# Side chains at the interface of a minibinder with RghR

The target was the HTH-type transcriptional repressor RghR, from the Bacteroidota/Chlorobiota group.

Target sequence: MTKETFGEYIRRLREERNLPLRKVAAQLDVDTSTLSKVERGERPMSIDYLKPLSQILKIDYKELQVRFLADSINANYGKLEYLEDGLDEVINQIKKNKK

Starting minibinder sequence: SNVPGETPEQKRLREKYLREIRRMKKRLRRAVREARRLGGEAATKIGRKLQDTLEYLEILEKYPDDSEFLENAKEILERARELIREFRRIKRGQ

This is the structural model for those sequences.
């Protein structure tokens, strides 16, 4: 079951808050065409916009970041046979660094 | 083709905006070329805004059945007119 893409998720949140596309794009200091493409899944969103976007949409930054990351990994690497093994390796490396 | 639940008035407005978008795209293309030829800081800055508006109009025309089409078309067509007026003022000052 394919669920909402990250762009579709962002668009839904924006629409639920009655925020016009151009207003959100202006607040992010990004072209309206760029934000439209991001919402349609035609262009990846810059990670620099995660924090401002969480503030504009009034949602938990962690939730937004996790959703963005999961969507990005699936979009770029979802078809790789050993993705889970690779992610396990990343998690192990992260745990070593936090000690 | 048809948006579910769309009234006849909304359908006529959608078709009207599509015609306006096509005309505005032609105006914006000309303005972008003129801004590039004029050169200078002010013309370059407005030229980028004109180009972004043109690109967004192309997106709207590609997805006329989008649930936000009527609202977005109304807003961006007015924005396009404002930008063209601003560009004309820049041309007169240069």
């Amino acid at each position: 079951m394919t669920k909402e893409t990250f762009g579709e998720y962002i668009r839904r949140l924006r629409e639920e808050r009655n925020l016009p596309l151009r207003k959100v794009a202006a607040q992010l200091d990004v072209d309206t065409s760029t934000l439209s493409k991001v919402e349609r899944g035609e262009r990846p969103m810059s990670i620099d916009y995660l924090k401002p976007l969480s503030q504009i949409l009034k949602i938990d930054y962690k939730e937004l970041q996790v959703r963005f990351l999961a969507d990005s990994i699936n979009a770029n690497y979802g078809k790789l046979e050993y993705l889970e093994d690779g992610l396990d390796e990343v998690i192990n490396q992260i745990k070593k660094n936090k000690k | 083709s048809n948006v579910p639940g769309e009234t006849p008035e909304q359908k006529r407005l959608r078709e009207k905006y599509l015609r306006e978008i096509r005309r505005m795209k032609k105006r914006l293309r000309r303005a972008v070329r003129e801004a590039r030829r004029l050169g200078g800081e002010a013309a370059t800055k407005i030229g980028r805004k004109l180009q972004d508006t043109l690109e967004y109009l192309e997106i709207l025309e590609k997805y006329p059945d989008d649930s936000e089409f009527l609202e977005n078309a109304k807003e961006i067509l007015e924005r396009a007119r404002e930008l063209i007026r601003e560009f004309r003022r820049i041309k007169r000052g240069q």

All structures and effects on binding were predicted by computer, and none was measured.

## The binder's loop and helix 3

The first variant combined E68D in the binder's loop with E75I in helix 3, and predicted affinity fell relative to the parent, meaning the best design so far. E68 had formed salt bridges with target R11 and R14, and E75 had formed one with target R22. Aspartate keeps the charge with less reach, while isoleucine cannot form a salt bridge at all. The variant could not be placed reliably on the target, and the two effects could not be separated. Neither mutation was kept.

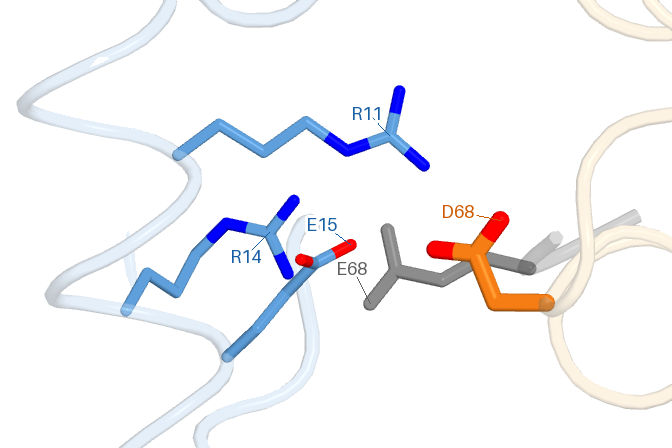
E68D laid onto the parent's pose near target R11, R14 and E15, with the old side chain gray, the new one orange and target residues blue. In every panel, a dashed line is a polar contact in that particular model; the text goes by what most predictions agree on, which may be fewer bonds.

With E75D alone, computed binding went up sharply. The glutamate had made a salt bridge with target R22, and the aspartate preserved it while also packing against that arginine. An acid with one methylene fewer has less freedom to move and may have made a snugger pair in this setting, although that is a modest change for so large a gain. This variant became the parent.

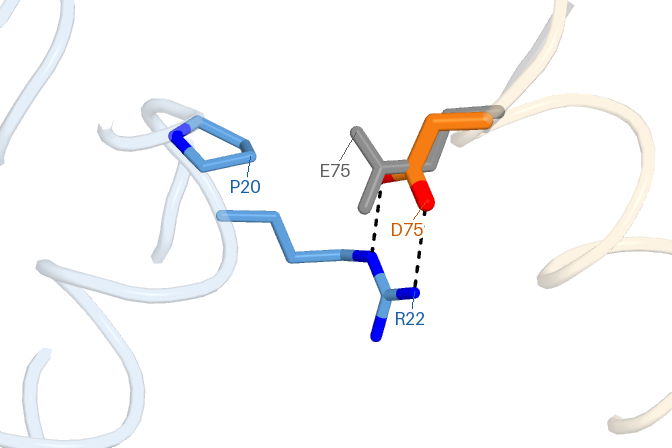
E75D on the binder, shown with target P20 and R22.

## Helix 2 and the adjoining loop

Y56D, in helix 2, was predicted to be very harmful. The tyrosine had rested against target L21, T32, S33 and S36, and with aspartate there was no dependable bound structure. A broad ring can cover a leucine and several small polar side chains at once. A short carboxylate probably left that patch uncovered and brought in a charge that is costly to remove from water.

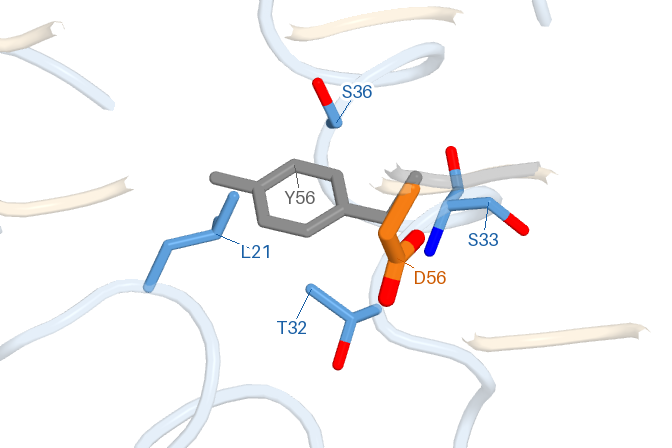
Y56D overlaid on the parent's pose, with target L21, T32, S33 and S36.

Pairing I59T in helix 2 with the reversal D75E gave much lower predicted affinity. In the parent, I59 had packed against target S33 and K37, while D75 had engaged target R22. How the variant would sit was uncertain. Threonine is smaller and more polar than isoleucine, so it may be a poorer partner for the hydrocarbon stem of a lysine. However, this variant also undid the earlier helpful mutation, so the loss cannot be assigned to I59T alone.

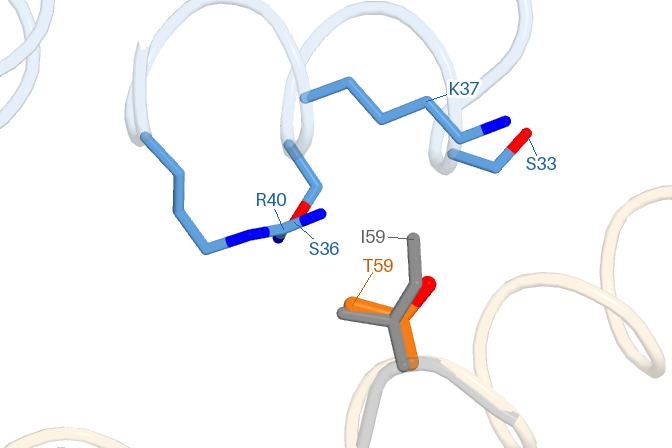
I59T beside target S33, S36, K37 and R40.

Computed binding went down steeply with the loop mutation S67W. The serine had only grazed target R11 and E15, so there was little direct contact to lose, yet the tryptophan variant had no convincing placement. The likeliest reading is that the bulky indole did not fit, or that it disturbed the loop between binder D66 and E68, both of which made salt bridges. A lightly contacting position does not necessarily have room to spare.

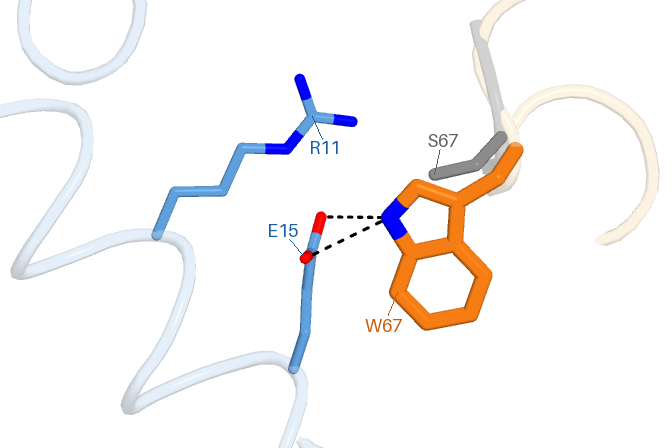
S67W with target R11 and E15.

Y63V, earlier in the same loop, lowered predicted affinity. The tyrosine had done two jobs, lying against target R40 and hydrogen bonding to target E42, whereas valine made no consistent contact with the target. An aromatic ring is a good surface for an arginine, and the hydroxyl at its tip can reach a nearby carboxylate. Valine was presumably too short for the first job and had no polar group for the second.

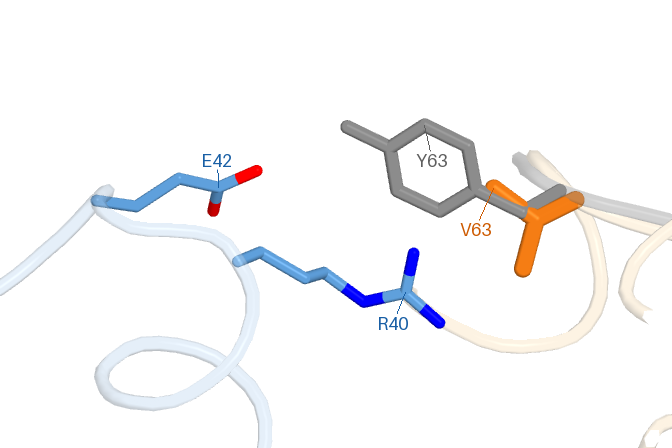
Y63V next to target R40 and E42.

The double mutation I59F and Y63L made predicted affinity fall a long way. Binder I59 had covered target S33 and K37, and binder Y63 had contacted target R40 and E42. The new complex was too uncertain to read contacts from. Phenylalanine might have crowded the isoleucine's site, and leucine lacks both the ring and the hydroxyl of tyrosine. Whichever mattered more, hydrophobic character at these two positions was apparently not enough.

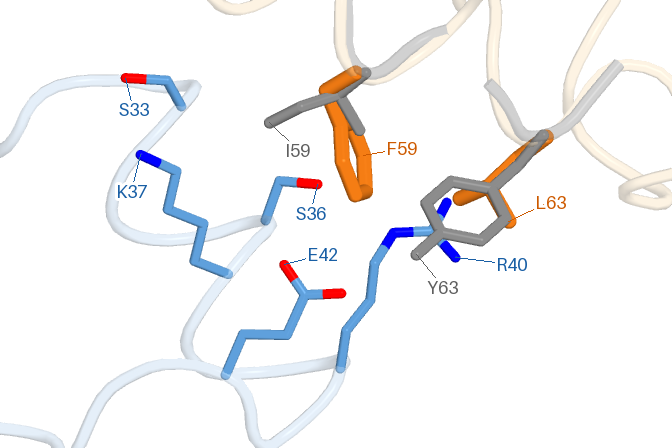
I59F and Y63L laid onto the parent's pose, with target S33, S36, K37, R40 and E42.

Back in helix 2, D52Y was predicted to be strongly harmful. The aspartate had sat against target D31, an apparently awkward meeting of like charges, but it had also hydrogen bonded to the backbone of target T32 and S33 and to the S33 side chain. No trustworthy pose emerged with tyrosine. A compact carboxylate is well suited to accepting such closely spaced hydrogen bonds, and these probably outweighed the repulsion. The ring's bulk may have added to the loss.

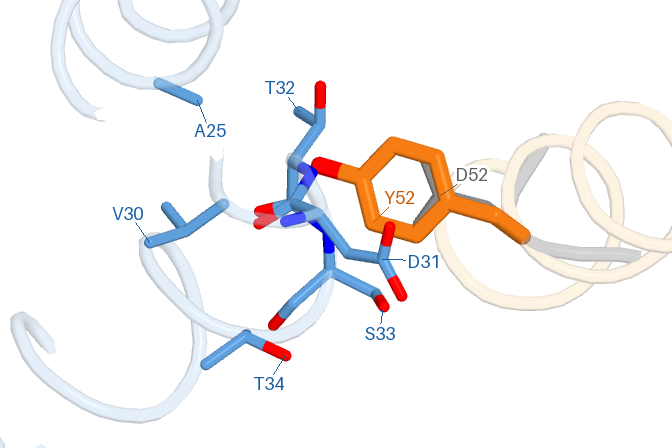
D52Y superimposed on the parent's pose, with target A25, V30, D31, T32, S33 and T34.

## Around loop position 68

When S67E and E68K were introduced together, predicted affinity was far lower. Binder S67 had made only glancing contact, but E68 had bridged to target R11 and R14 while lying against target E15. The variant's binding mode was unresolved. Lysine might in principle pair with target E15, but it would also face two arginines, and the new acid at binder position 67 evidently did not rescue the combination.

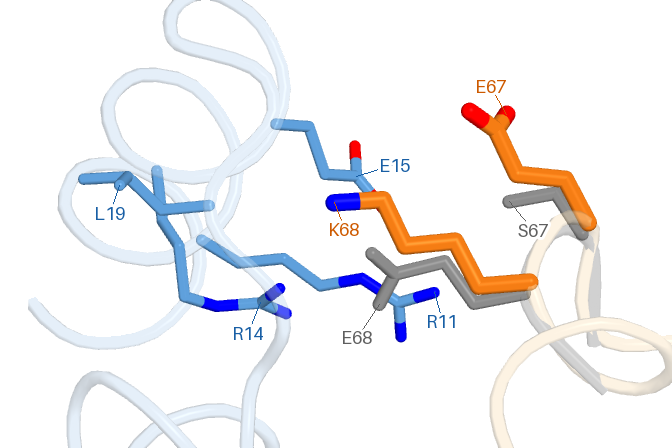
S67E and E68K on the parent's pose, with target R11, R14, E15 and L19.

The single mutation E68A also sent computed binding far down. Alanine cannot make the glutamate's salt bridges with target R11 and R14, and the variant had no reliable docked position. Since alanine adds neither bulk nor an opposing charge, this result suggests that the glutamate's own interactions were valuable, despite the like charge of target E15 nearby.

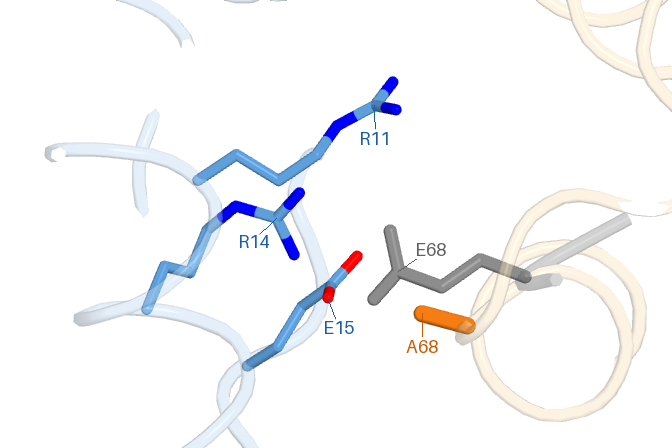
E68A facing target R11, R14 and E15.

With E68Q, predicted affinity again fell heavily. Glutamine still packed against target E15 and made a hydrogen bond to target R14, but the salt bridges with target R11 and R14 were gone. The amide is almost the same size and shape as the acid, which makes this a clean comparison: negative charge near these arginines seems to have been what counted.

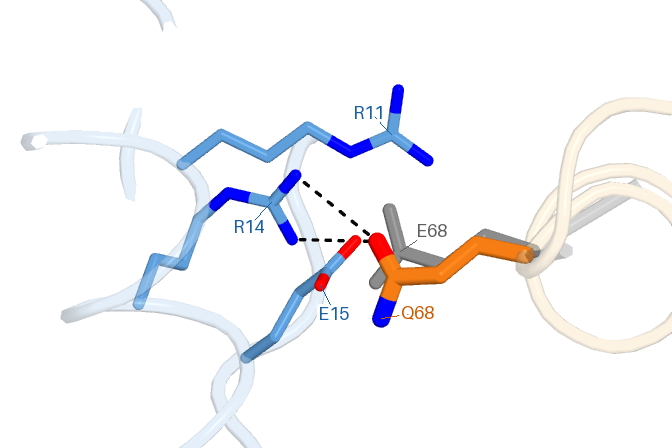
E68Q among target R11, R14 and E15.

A variant carrying E55Q in helix 2 along with E68K was predicted to be very harmful. Binder E55 had hydrogen bonded to target S33, which glutamine could in principle still do, whereas the lysine reversed the charge facing target R11 and R14. No credible complex was available to check either idea. The other results at position 68 make the lysine the likelier cause, but E55Q was not tested alone. The parent still carried only E75D.

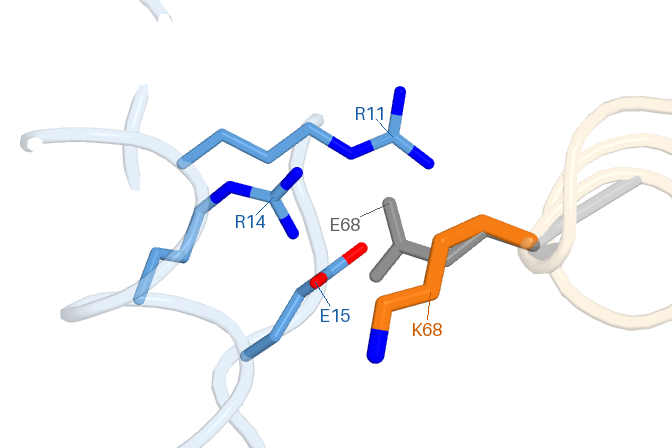
E68K placed on the parent's pose, with target R11, R14 and E15.

## The contact faces of helices 3 and 2

R79Y, in helix 3, raised predicted affinity. The binder's arginine had packed against target R22, putting two positive charges close together. Tyrosine kept the packing without the charge, so relief of repulsion is the natural explanation, perhaps helped by the favorable way aromatic rings meet guanidinium groups. Unlike binder D52, this like-charged residue had shown no hydrogen bonds to the target to offset its cost. R79Y joined E75D in the parent.

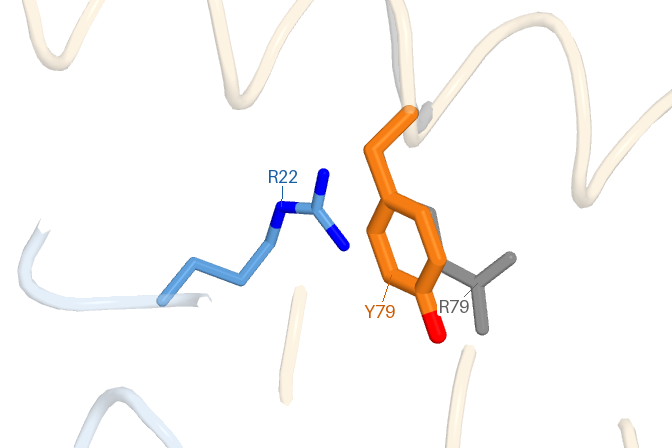
R79Y alongside target R22.

Computed binding went down when helix 2 received both E55K and I59V. The hydrogen bond from binder E55 to target S33 gave way to a faint touch from lysine. Isoleucine had packed against target S33 and K37, while valine only brushed target S36, K37 and R40. Both positions thus loosened their contact, and either could account for the decline. Valine is just one carbon smaller than isoleucine, but that may have left it short of the surface.

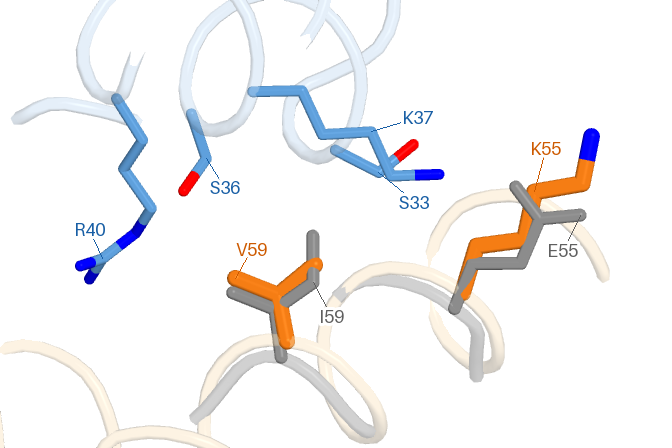
E55K and I59V with target S33, S36, K37 and R40.

## Where the loop meets helix 3

E68D in the loop, together with E71P in helix 3, was predicted to be helpful. The aspartate kept the salt bridge with target R14 and the packing against E15, but lost target R11 and lay near the negative charge of target E39 as well as E15. Binder E71 had scarcely reached target P20, and proline made no lasting contact.

The rest of the interface shifted too. Binder D52 gained packing against target T32, binder I59 reached target R40, and binder S67 hydrogen bonded to target E15. In exchange, binder Y56 and D75 stopped packing against target S33 and R22, respectively, and binder Y63 lost its hydrogen bond to target E42. These mixed changes do not clearly explain the gain. Proline may have stiffened the beginning of helix 3, but neither mutation can be credited separately. Both were carried into the new parent.

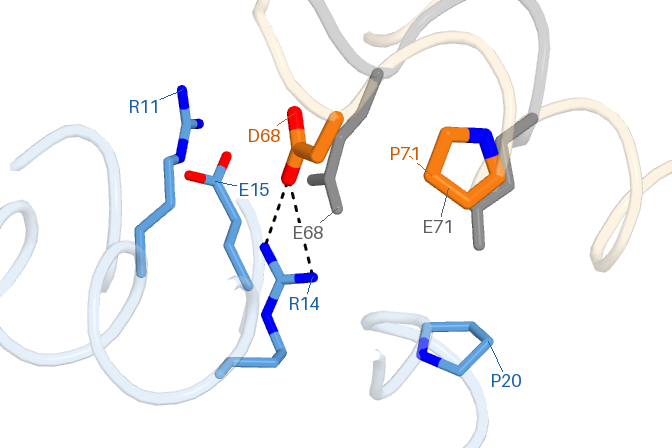
E68D and E71P near target R11, R14, E15 and P20.

The combination of D68S and N72D was predicted to be harmless, with computed binding about level. Serine replaced the salt bridge to target R14 with a hydrogen bond, and added a backbone hydrogen bond to target E15. In helix 3, the new D72 retained the asparagine's hydrogen bond to the backbone of target L21 and formed its own salt bridge with target R14. Elsewhere, binder Y56 regained target S33 and binder I59 lost target R40. The charge seems to have been handed from one position to another, suggesting that target R14 can take its acidic partner from either. The parent was retained.

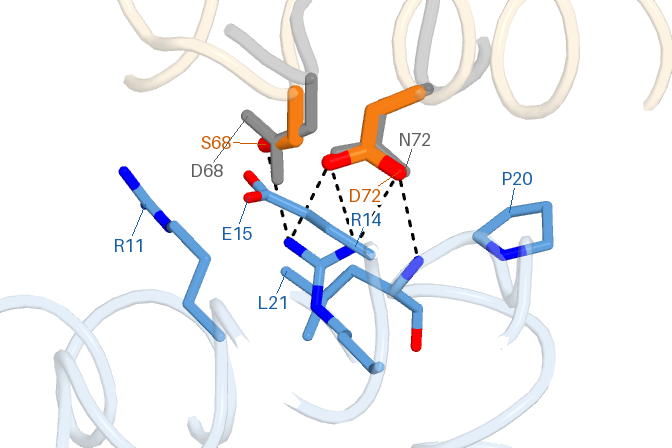
D68S and N72D with target R11, R14, E15, P20 and L21.

## Opposite the target's arginines

Predicted affinity was lower with D75Q in helix 3. The aspartate had packed against target P20 and formed a salt bridge with target R22. Glutamine spread over target P20, R22 and K23, but offered the arginine only a hydrogen bond. As with the glutamine at binder position 68, a neutral amide appears to have been a poor substitute for a charge pair, even though here it touched more of the target.

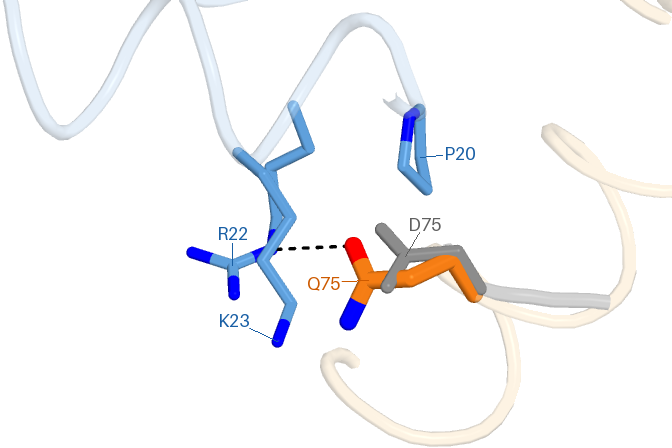
D75Q beside target P20, R22 and K23.

The loop mutation D66R made computed binding go down. The aspartate had formed salt bridges with both target R11 and R40. Arginine packed against target R11 but placed a positive charge near both former partners. Binder D68 also gained a backbone hydrogen bond to target E15, while binder I59 lost its packing against target K37. Turning attraction into repulsion most likely explains the decline.

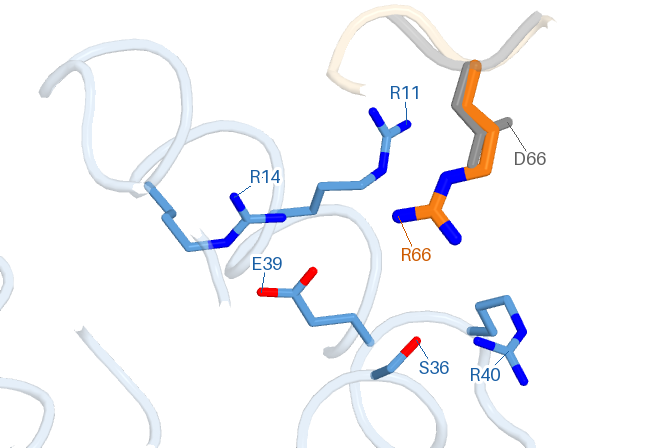
D66R with target R11, R14, S36, E39 and R40.

Restoring glutamate with D75E left predicted affinity essentially unchanged, and the parent kept its aspartate. The longer acid preserved the salt bridge with target R22 and the packing against P20, and it also lay against target R22 and K23. Set beside D75Q, this points to charge as the main requirement. The large advantage of aspartate in the starting design did not recur, perhaps because the mutations since made at binder positions 68, 71 and 79 had altered how helix 3 met the target.

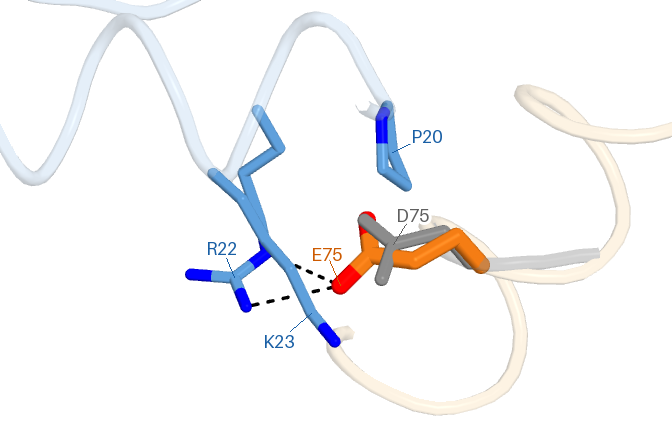
D75E shown with target P20, R22 and K23.

## The interface as a whole

The best design overall carried E68D, E71P, E75D and R79Y. Its predicted affinity was far higher than that of the starting design, and its interface was modelled with confidence.

Final sequence: SNVPGETPEQKRLREKYLREIRRMKKRLRRAVREARRLGGEAATKIGRKLQDTLEYLEILEKYPDDSDFLPNAKDILEYARELIREFRRIKRGQ

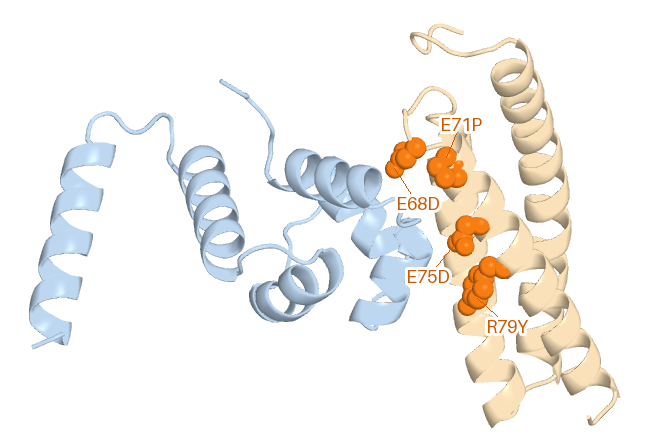
The whole final complex, with the target pale blue, the binder pale orange and the side chains that differ from the start as orange spheres.

The predictions favored a binder that meets this target's arginines with acids: binder D66 for target R11 and R40, an acid at binder position 68 for target R14, and another at binder position 75 for target R22. The best length for the acid at 75 depended on its surroundings, and the charge at 68 could be given up without loss only in the variant that supplied one at 72. Beside target R22, which also contacted binder I76, tyrosine at 79 was preferred to arginine. Proline at 71 was favored in combination with D68.

Along helix 2 and the loop, the favored binder residues were D52 for hydrogen bonds to target T32 and S33, Y56 to cover target L21, T32 and S36, I59 to fit against target S33, K37 and R40, and Y63 to lie on target R40. The predictions argued against neutralizing or reversing the salt-bridging acids without a replacement, shrinking the tyrosines at binder positions 56 and 63, and putting large rings at 52 or 67. Isoleucine remained the safest choice at 59, although its substitutes were only tested alongside other mutations.